# A minibinder against the loops of a DUF2141 protein

The binder covers a largely hydrophobic surface on a DUF2141 domain-containing protein from Oscillatoriales. Three stretches of loop form it: one carrying valine and isoleucine on either side of a glycine, one carrying an isoleucine-leucine pair, and the leucine-rich C-terminal tail.

Target sequence: MKTPGKIFLAIASIFSSLTLIQTVRAVPASQLNLEIEGITNPRGNICFTIFSRSDGFPRDGTKALKAECSPIENLPVTLSIDGLNAGNYAVAVFHDENADGQLNTNAVGIPQEGFGFSNNPPILTGAPKFSEATFFVAGQTTTVRITMKYLLRI

Starting binder sequence: SLYKEVKAFLLEEKEKLEQVPDDDEDENIDIIAYQLYSMTMKKIDAGLFEDEEEKQEIRELAMEFLDKYERRQAVKAANQ

A model of the two together, with the target as the first chain:
Amino acid sequence: MKTPGKIFLAIASIFSSLTLIQTVRAVPASQLNLEIEGITNPRGNICFTIFSRSDGFPRDGTKALKAECSPIENLPVTLSIDGLNAGNYAVAVFHDENADGQLNTNAVGIPQEGFGFSNNPPILTGAPKFSEATFFVAGQTTTVRITMKYLLRI
Amino acid sequence: SLYKEVKAFLLEEKEKLEQVPDDDEDENIDIIAYQLYSMTMKKIDAGLFEDEEEKQEIRELAMEFLDKYERRQAVKAANQ
């Protein structure tokens, strides 16, 4: 009577220990935070495109890694993009004030609404090259500040 | 037509920029003046104006924006 019952109790105790184990998964990719400065009003959306390659930058959203518009709820605007591999990226941002999802331009192609690019490159001759707007994403979190320009507000 | 649209737009922008003094410190004035010139010249170079008189008129309007830009650069250089 003293020997057979103790073996079954030891097995039961092992199972009760497993219910509290939680695995912490490694973060395999980076989060990008975009801090958008110089937005002059809260109307409409902030739209961004992110590129990992020069092809289509900055206007062809079909060549972008991601393209998204979000309503402006608060100023300043901060946007988060998750799941990026380490590497070089470039971002274009537009203030879509009428919420039509498009960058409105004048008769010669100058944006009528606010716009900006990562790395805040010179814009004297128009849209920058991908290489001028490039920044490196690495580690857990990368923060990029983009200063909006409103050229036709004079 | 493209000619009518571009001409009307450039004339409107010309009136706005004529009201801005050449010594105004807003760097956006430099950017817009130069872009009005350069973006218009790109349309000309792309062959978007087939009529030679219309093309020449648009070119002359574009050059006024380059002139505004260059005057502003000269003022900045004189103030350094």

The binder has 80 residues, so every residue numbered above 100 here belongs to the target. Binder helix 2 meets all three stretches, N106 to I110, I123 to G126 and K149 to I154. Helix 1 lies against the first, and helix 3 contributes Y69 beside L124.

All structures and binding outcomes here come from computation, not experiment. Each step makes one swap in the template, meaning the best design up to that point.

## The middle of helix 2

Step 1 is I32L, and predicted affinity improves over the starting template. Isoleucine touches target I110 and L152, whereas leucine reaches the terminal I154. Nearby, binder V6 gains V108, M39 trades G109 for I110, and F9 loses A107. Moving the side-chain branch away from the backbone may ease the fit, though these mixed changes point to no single cause. I32L is carried forward.

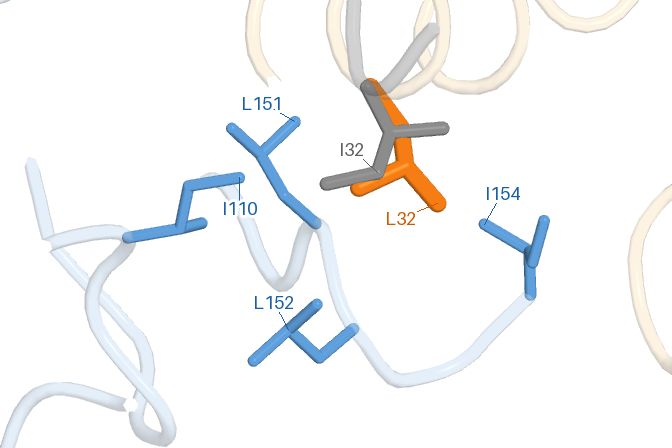
I32L is shown with the old side chain in gray, the new one in orange, and target I110, L151, L152 and I154 in blue. Only one of the repeated predictions is pictured each time, with dashes for its possible hydrogen bonds; the text goes by what most predictions agree on, which may be fewer bonds.

Scoring of step 2, M39R, places it about level with the template in predicted affinity. Arginine keeps methionine's contacts with target V108 and I110 and adds G109, including a hydrogen bond to its backbone. Binder V6, however, loses A107 and V108. That loss, or the cost of putting a charge among nonpolar groups, may offset the new bond. M39 stays.

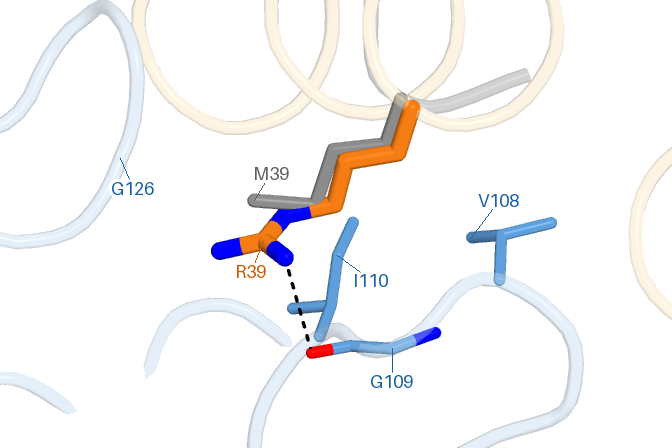
M39R is shown beside target V108, G109, I110 and G126.

Compared with the template, the binder carrying M39V in step 3 shows a predicted loss of affinity. Valine still touches target V108 but gives up I110, probably because it is too short to span the loop. The swap is dropped.

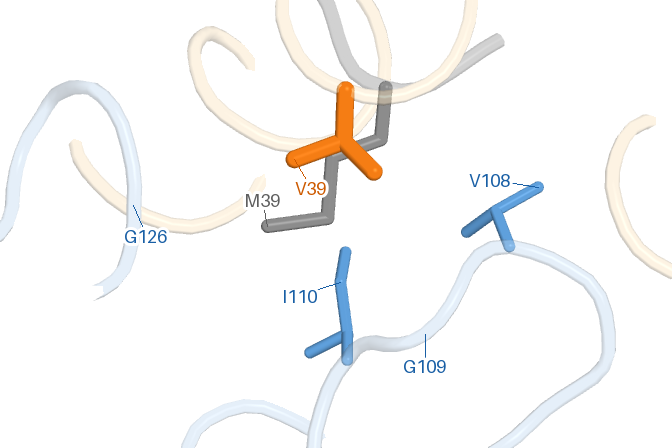
M39V is shown with target V108, G109, I110 and G126.

Step 4 is M39F, and computed affinity rises above that of the template. Phenylalanine holds target V108 and I110 and adds G109 and G126. Glycines leave their backbone exposed, so a flat ring can plausibly lie against them and bridge the two loops. M39F joins I32L in the template.

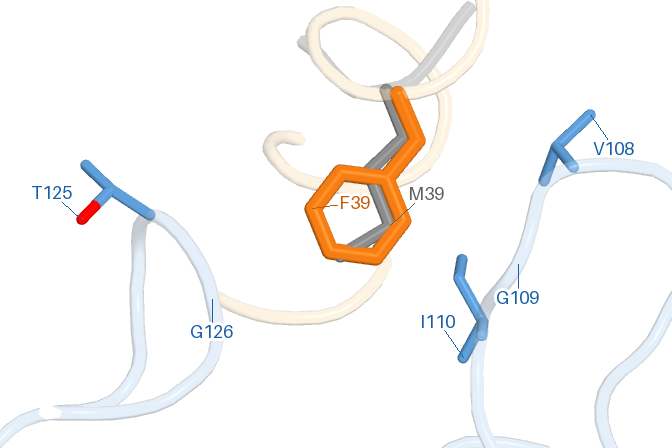
M39F is shown among target V108, G109, I110, T125 and G126.

Step 5, F39H, scores below the template in predicted affinity. Histidine retains target V108 and I110 but loses the glycines. Elsewhere, binder I29 gains I154, and a salt bridge that the template now has between binder E27 and target K149 disappears. The smaller, more polar ring seems to cover this patch less well, and F39 stays.

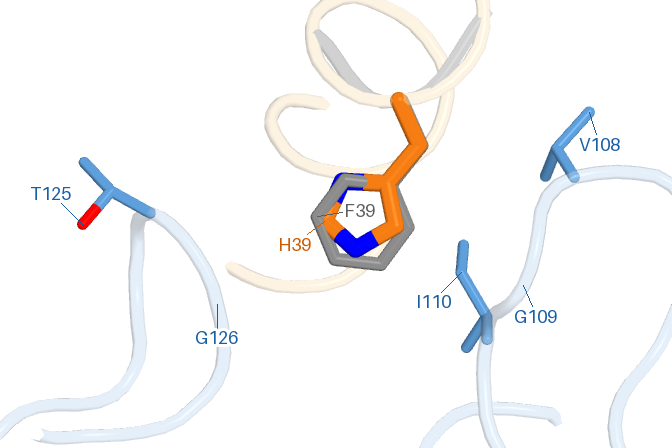
F39H is shown among target V108, G109, I110, T125 and G126.

## Helix 1 and the target's tail

Relative to the template, V6T in step 6 brings essentially no change in predicted affinity. Valine on helix 1 rests against target A107 and V108, while the similarly sized but more polar threonine only grazes them. The E27 salt bridge is also lost. These contacts appear to contribute little, and the template keeps V6.

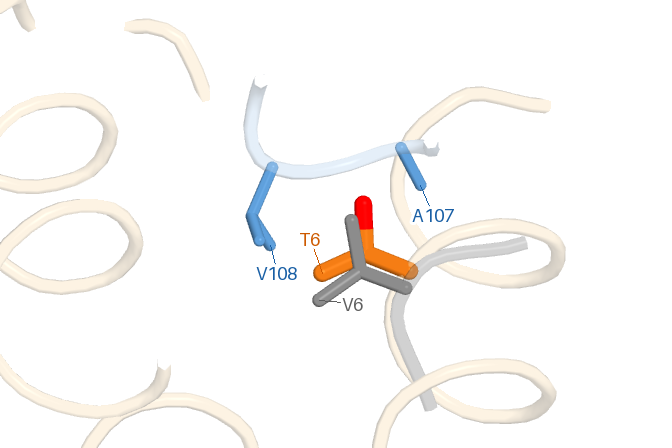
V6T is shown next to target A107 and V108.

Step 7 is L32K, on helix 2, and modelled affinity diminishes versus the template. Lysine keeps leucine's contact with target I154 and adds a hydrogen bond to its backbone. Binder I29 also gains I154, and the E27 salt bridge goes. The new bond probably fails to repay the cost of drawing a charged group out of water into hydrophobic surroundings. L32 stays.

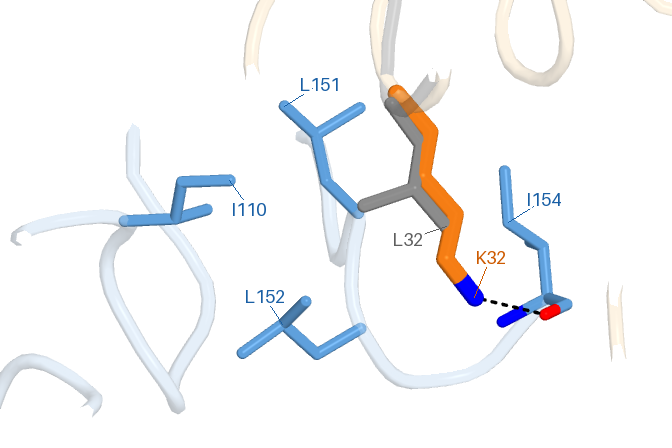
L32K is shown with target I110, L151, L152 and I154.

Scoring puts step 8, E5A, roughly level with the template in expected affinity. Glutamate and alanine at this helix 1 position both merely brush target A107, so removing the charge takes little from the interface. The E27 salt bridge again disappears without evident cost. The swap is not kept.

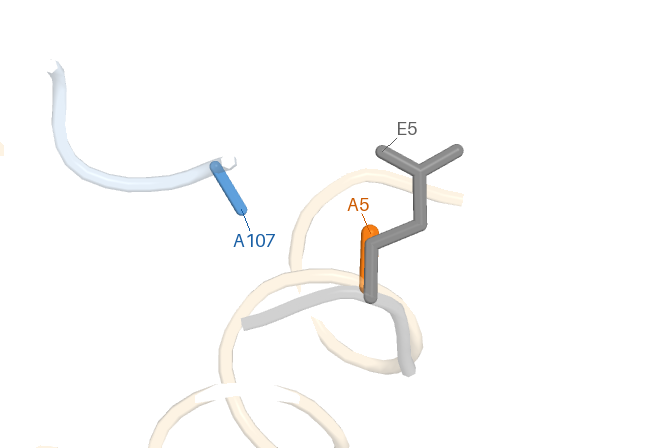
E5A is shown near target A107.

## Helix 2 along L124, V108 and K149

Compared with the template, the binder carrying Y34F in step 9 shows about the same predicted affinity. Either ring lies against target L124, which suggests that the tyrosine hydroxyl adds little. The template keeps Y34.

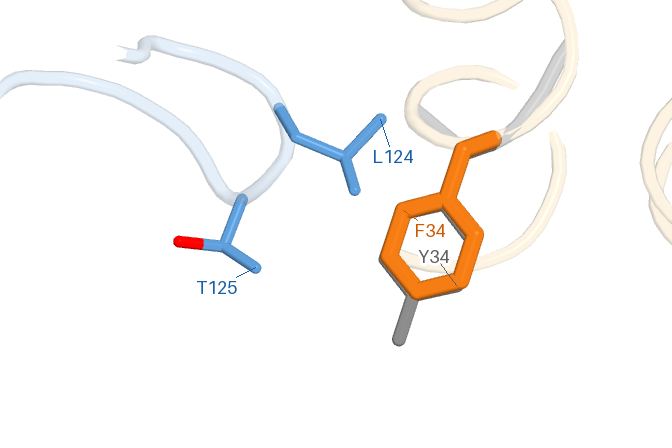
Y34F is shown beside target L124 and T125.

Step 10 is Y34M, and predicted affinity falls below that of the template. Methionine also touches target L124, so the contacts alone do not explain the drop. A broad, rigid ring may cover the leucine better than a flexible chain does. The swap is set aside.

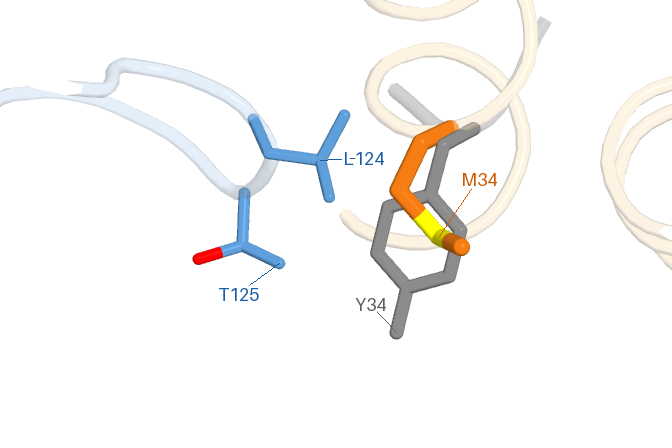
Y34M is shown beside target L124 and T125.

Step 11, F39Q, scores far below the template in computed affinity. Glutamine keeps only target V108, giving up G109, I110 and G126. As with histidine, binder I29 gains I154 and the E27 salt bridge is lost. A flexible polar amide appears to be a poor substitute for a nonpolar face linking the loops. F39 stays.

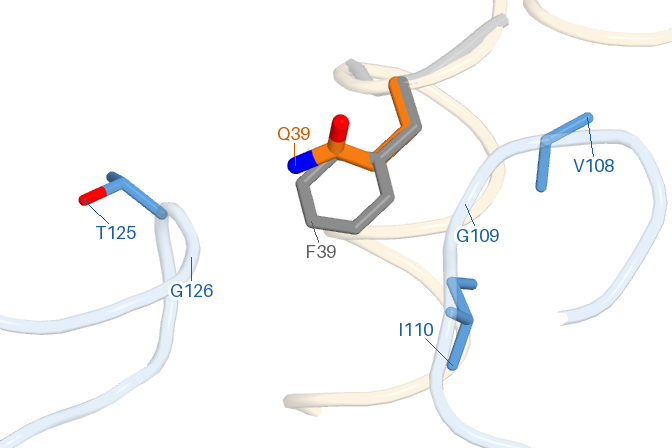
F39Q is shown among target V108, G109, I110, T125 and G126.

Against the template, E27K in step 12 shows no appreciable change in predicted affinity. Reversing the charge removes the salt bridge to target K149, and the new lysine finds no lasting partner, while binder I29 gains I154. The ion pair seems dispensable, as is common where water competes for both charges. E27 stays.

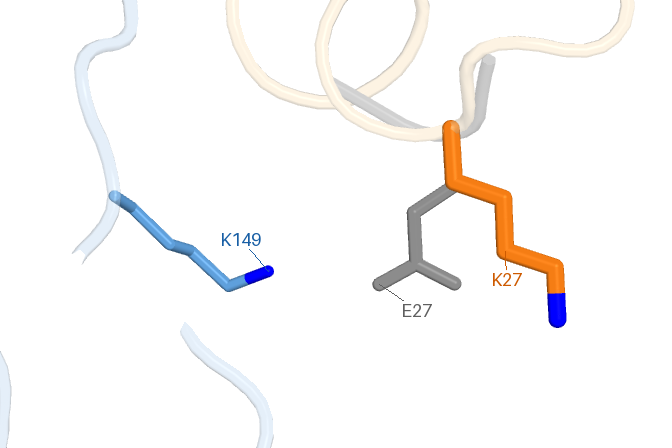
E27K is shown with target K149.

## Helices 1 and 2 across the loops

Step 13 is F9T, on helix 1, and predicted affinity improves over the template. Threonine touches target N106 and V108, just as phenylalanine does. The differences lie around it: binder L10 and L36 gain V108, L32 gains I110, and V6 loses V108. The smaller side chain may let the loop settle between the helices, although the contacts cannot establish that. F9T is carried forward with I32L and M39F.

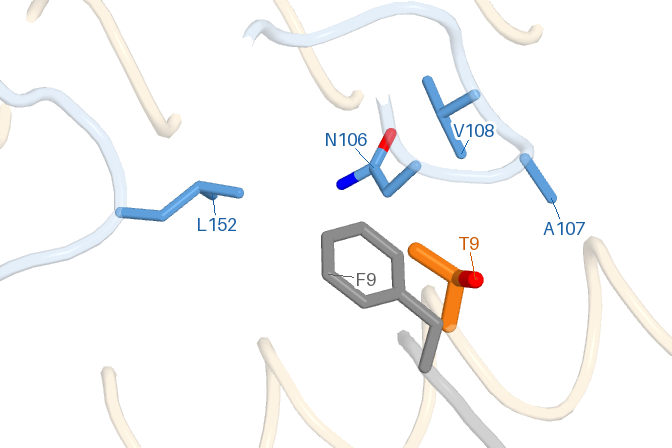
F9T is shown with target N106, A107, V108 and L152.

Scoring of step 14, Q35I, places it below the template in modelled affinity. Glutamine on helix 2 touches target I110 and hydrogen bonds to the backbone of I123. Isoleucine keeps I110 and adds L124 but cannot form that bond, and binder I31 loses L124. Even on this greasy surface, exposed backbone probably benefits from a polar partner. Q35 stays.

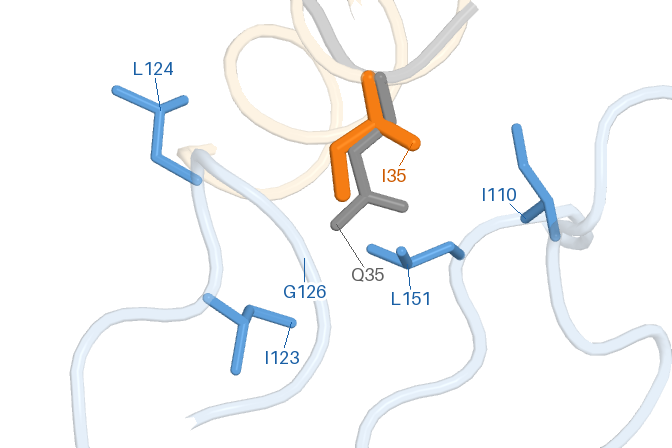
Q35I is shown among target I110, I123, L124, G126 and L151.

Compared with the template, the binder carrying Y34W in step 15 shows little change in predicted affinity. Tryptophan takes tyrosine's place against target L124. Binder Q35 gains a hydrogen bond to the L124 backbone and F39 reaches T125, but Y69 loses L124. The gains and the loss may cancel, and the result fits a general preference for an aromatic ring here. Y34 stays.

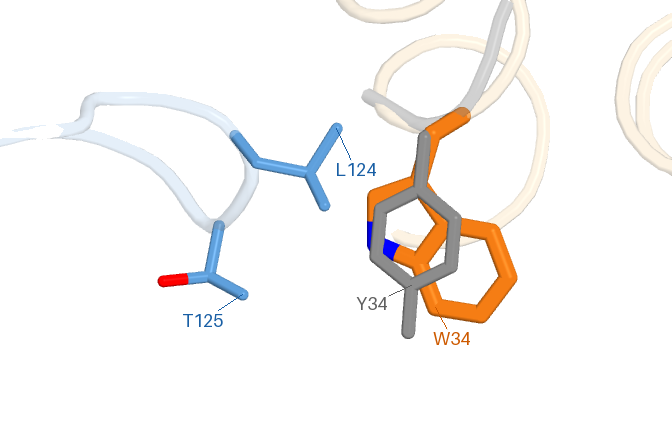
Y34W is shown beside target L124 and T125.

Step 16 is E13Q, and the template's predicted affinity is essentially retained. Both side chains make only glancing contact from helix 1 to target L152, so the charge seems to matter little. The swap is not adopted.

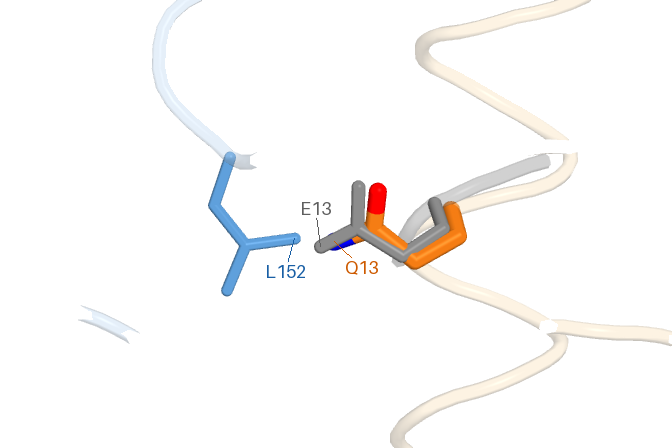
E13Q is shown near target L152.

Step 17, K43M, scores about level with the template in computed affinity. Methionine, like lysine, meets target V108 from helix 2. Binder V6 regains V108, while T9, L10 and L36 lose it. These particular contacts thus look exchangeable, which cautions against crediting them alone for the effect of F9T. K43 stays.

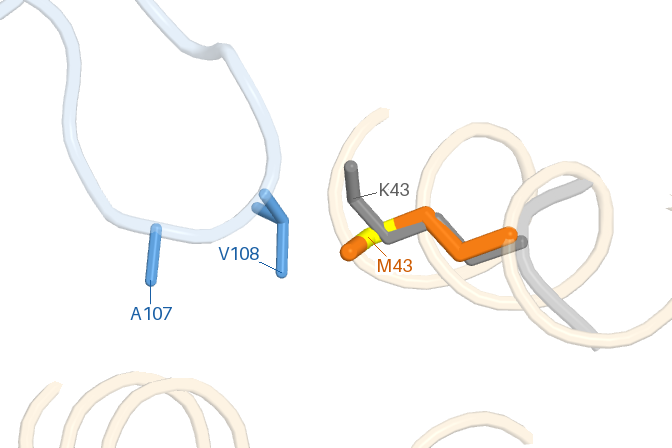
K43M is shown next to target A107 and V108.

## The whole interface

The best design of the series carries F9T, I32L and M39F. It ranks far above the starting binder in predicted affinity, and its interface is modelled with confidence.

Final binder sequence: SLYKEVKATLLEEKEKLEQVPDDDEDENIDILAYQLYSFTMKKIDAGLFEDEEEKQEIRELAMEFLDKYERRQAVKAANQ

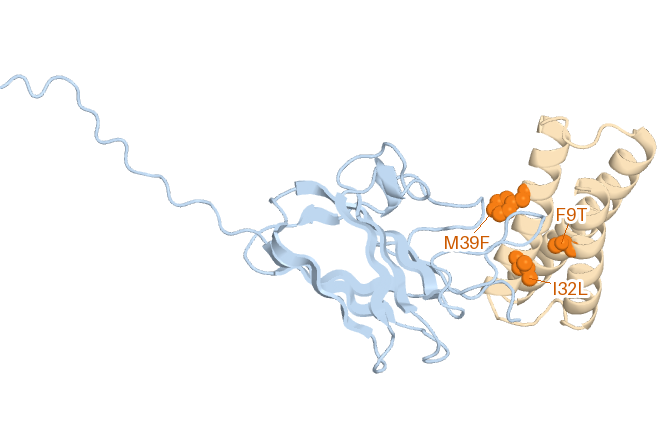
The whole final complex is shown with the target in pale blue, the binder in pale orange, and the side chains changed by F9T, I32L and M39F as orange spheres.

The predictions favor a mostly hydrophobic helix 2 as the core of the interface. Position 39 does best with phenylalanine, reaching from target V108, G109 and I110 across to G126. Position 32 prefers leucine against I110 and I154, and position 34 accepts tyrosine, phenylalanine or tryptophan over L124. Among these, Q35 supplies a polar link to the I123 backbone. Binder N28, I29, I31, L36 and Y69 also line the site, but no swap tests them. On helix 1, threonine is favored over bulky phenylalanine at position 9.

The swaps tried at binder positions 5, 6, 13, 27 and 43 make little predicted difference. The predictions argue against valine, histidine and especially glutamine at 39, lysine at 32, methionine at 34 and isoleucine at 35. Charged side chains at 32 or 39 bring no predicted gain even when they add a hydrogen bond, so the favored binder covers these loops with well-fitted nonpolar groups while keeping the backbone bond made by Q35.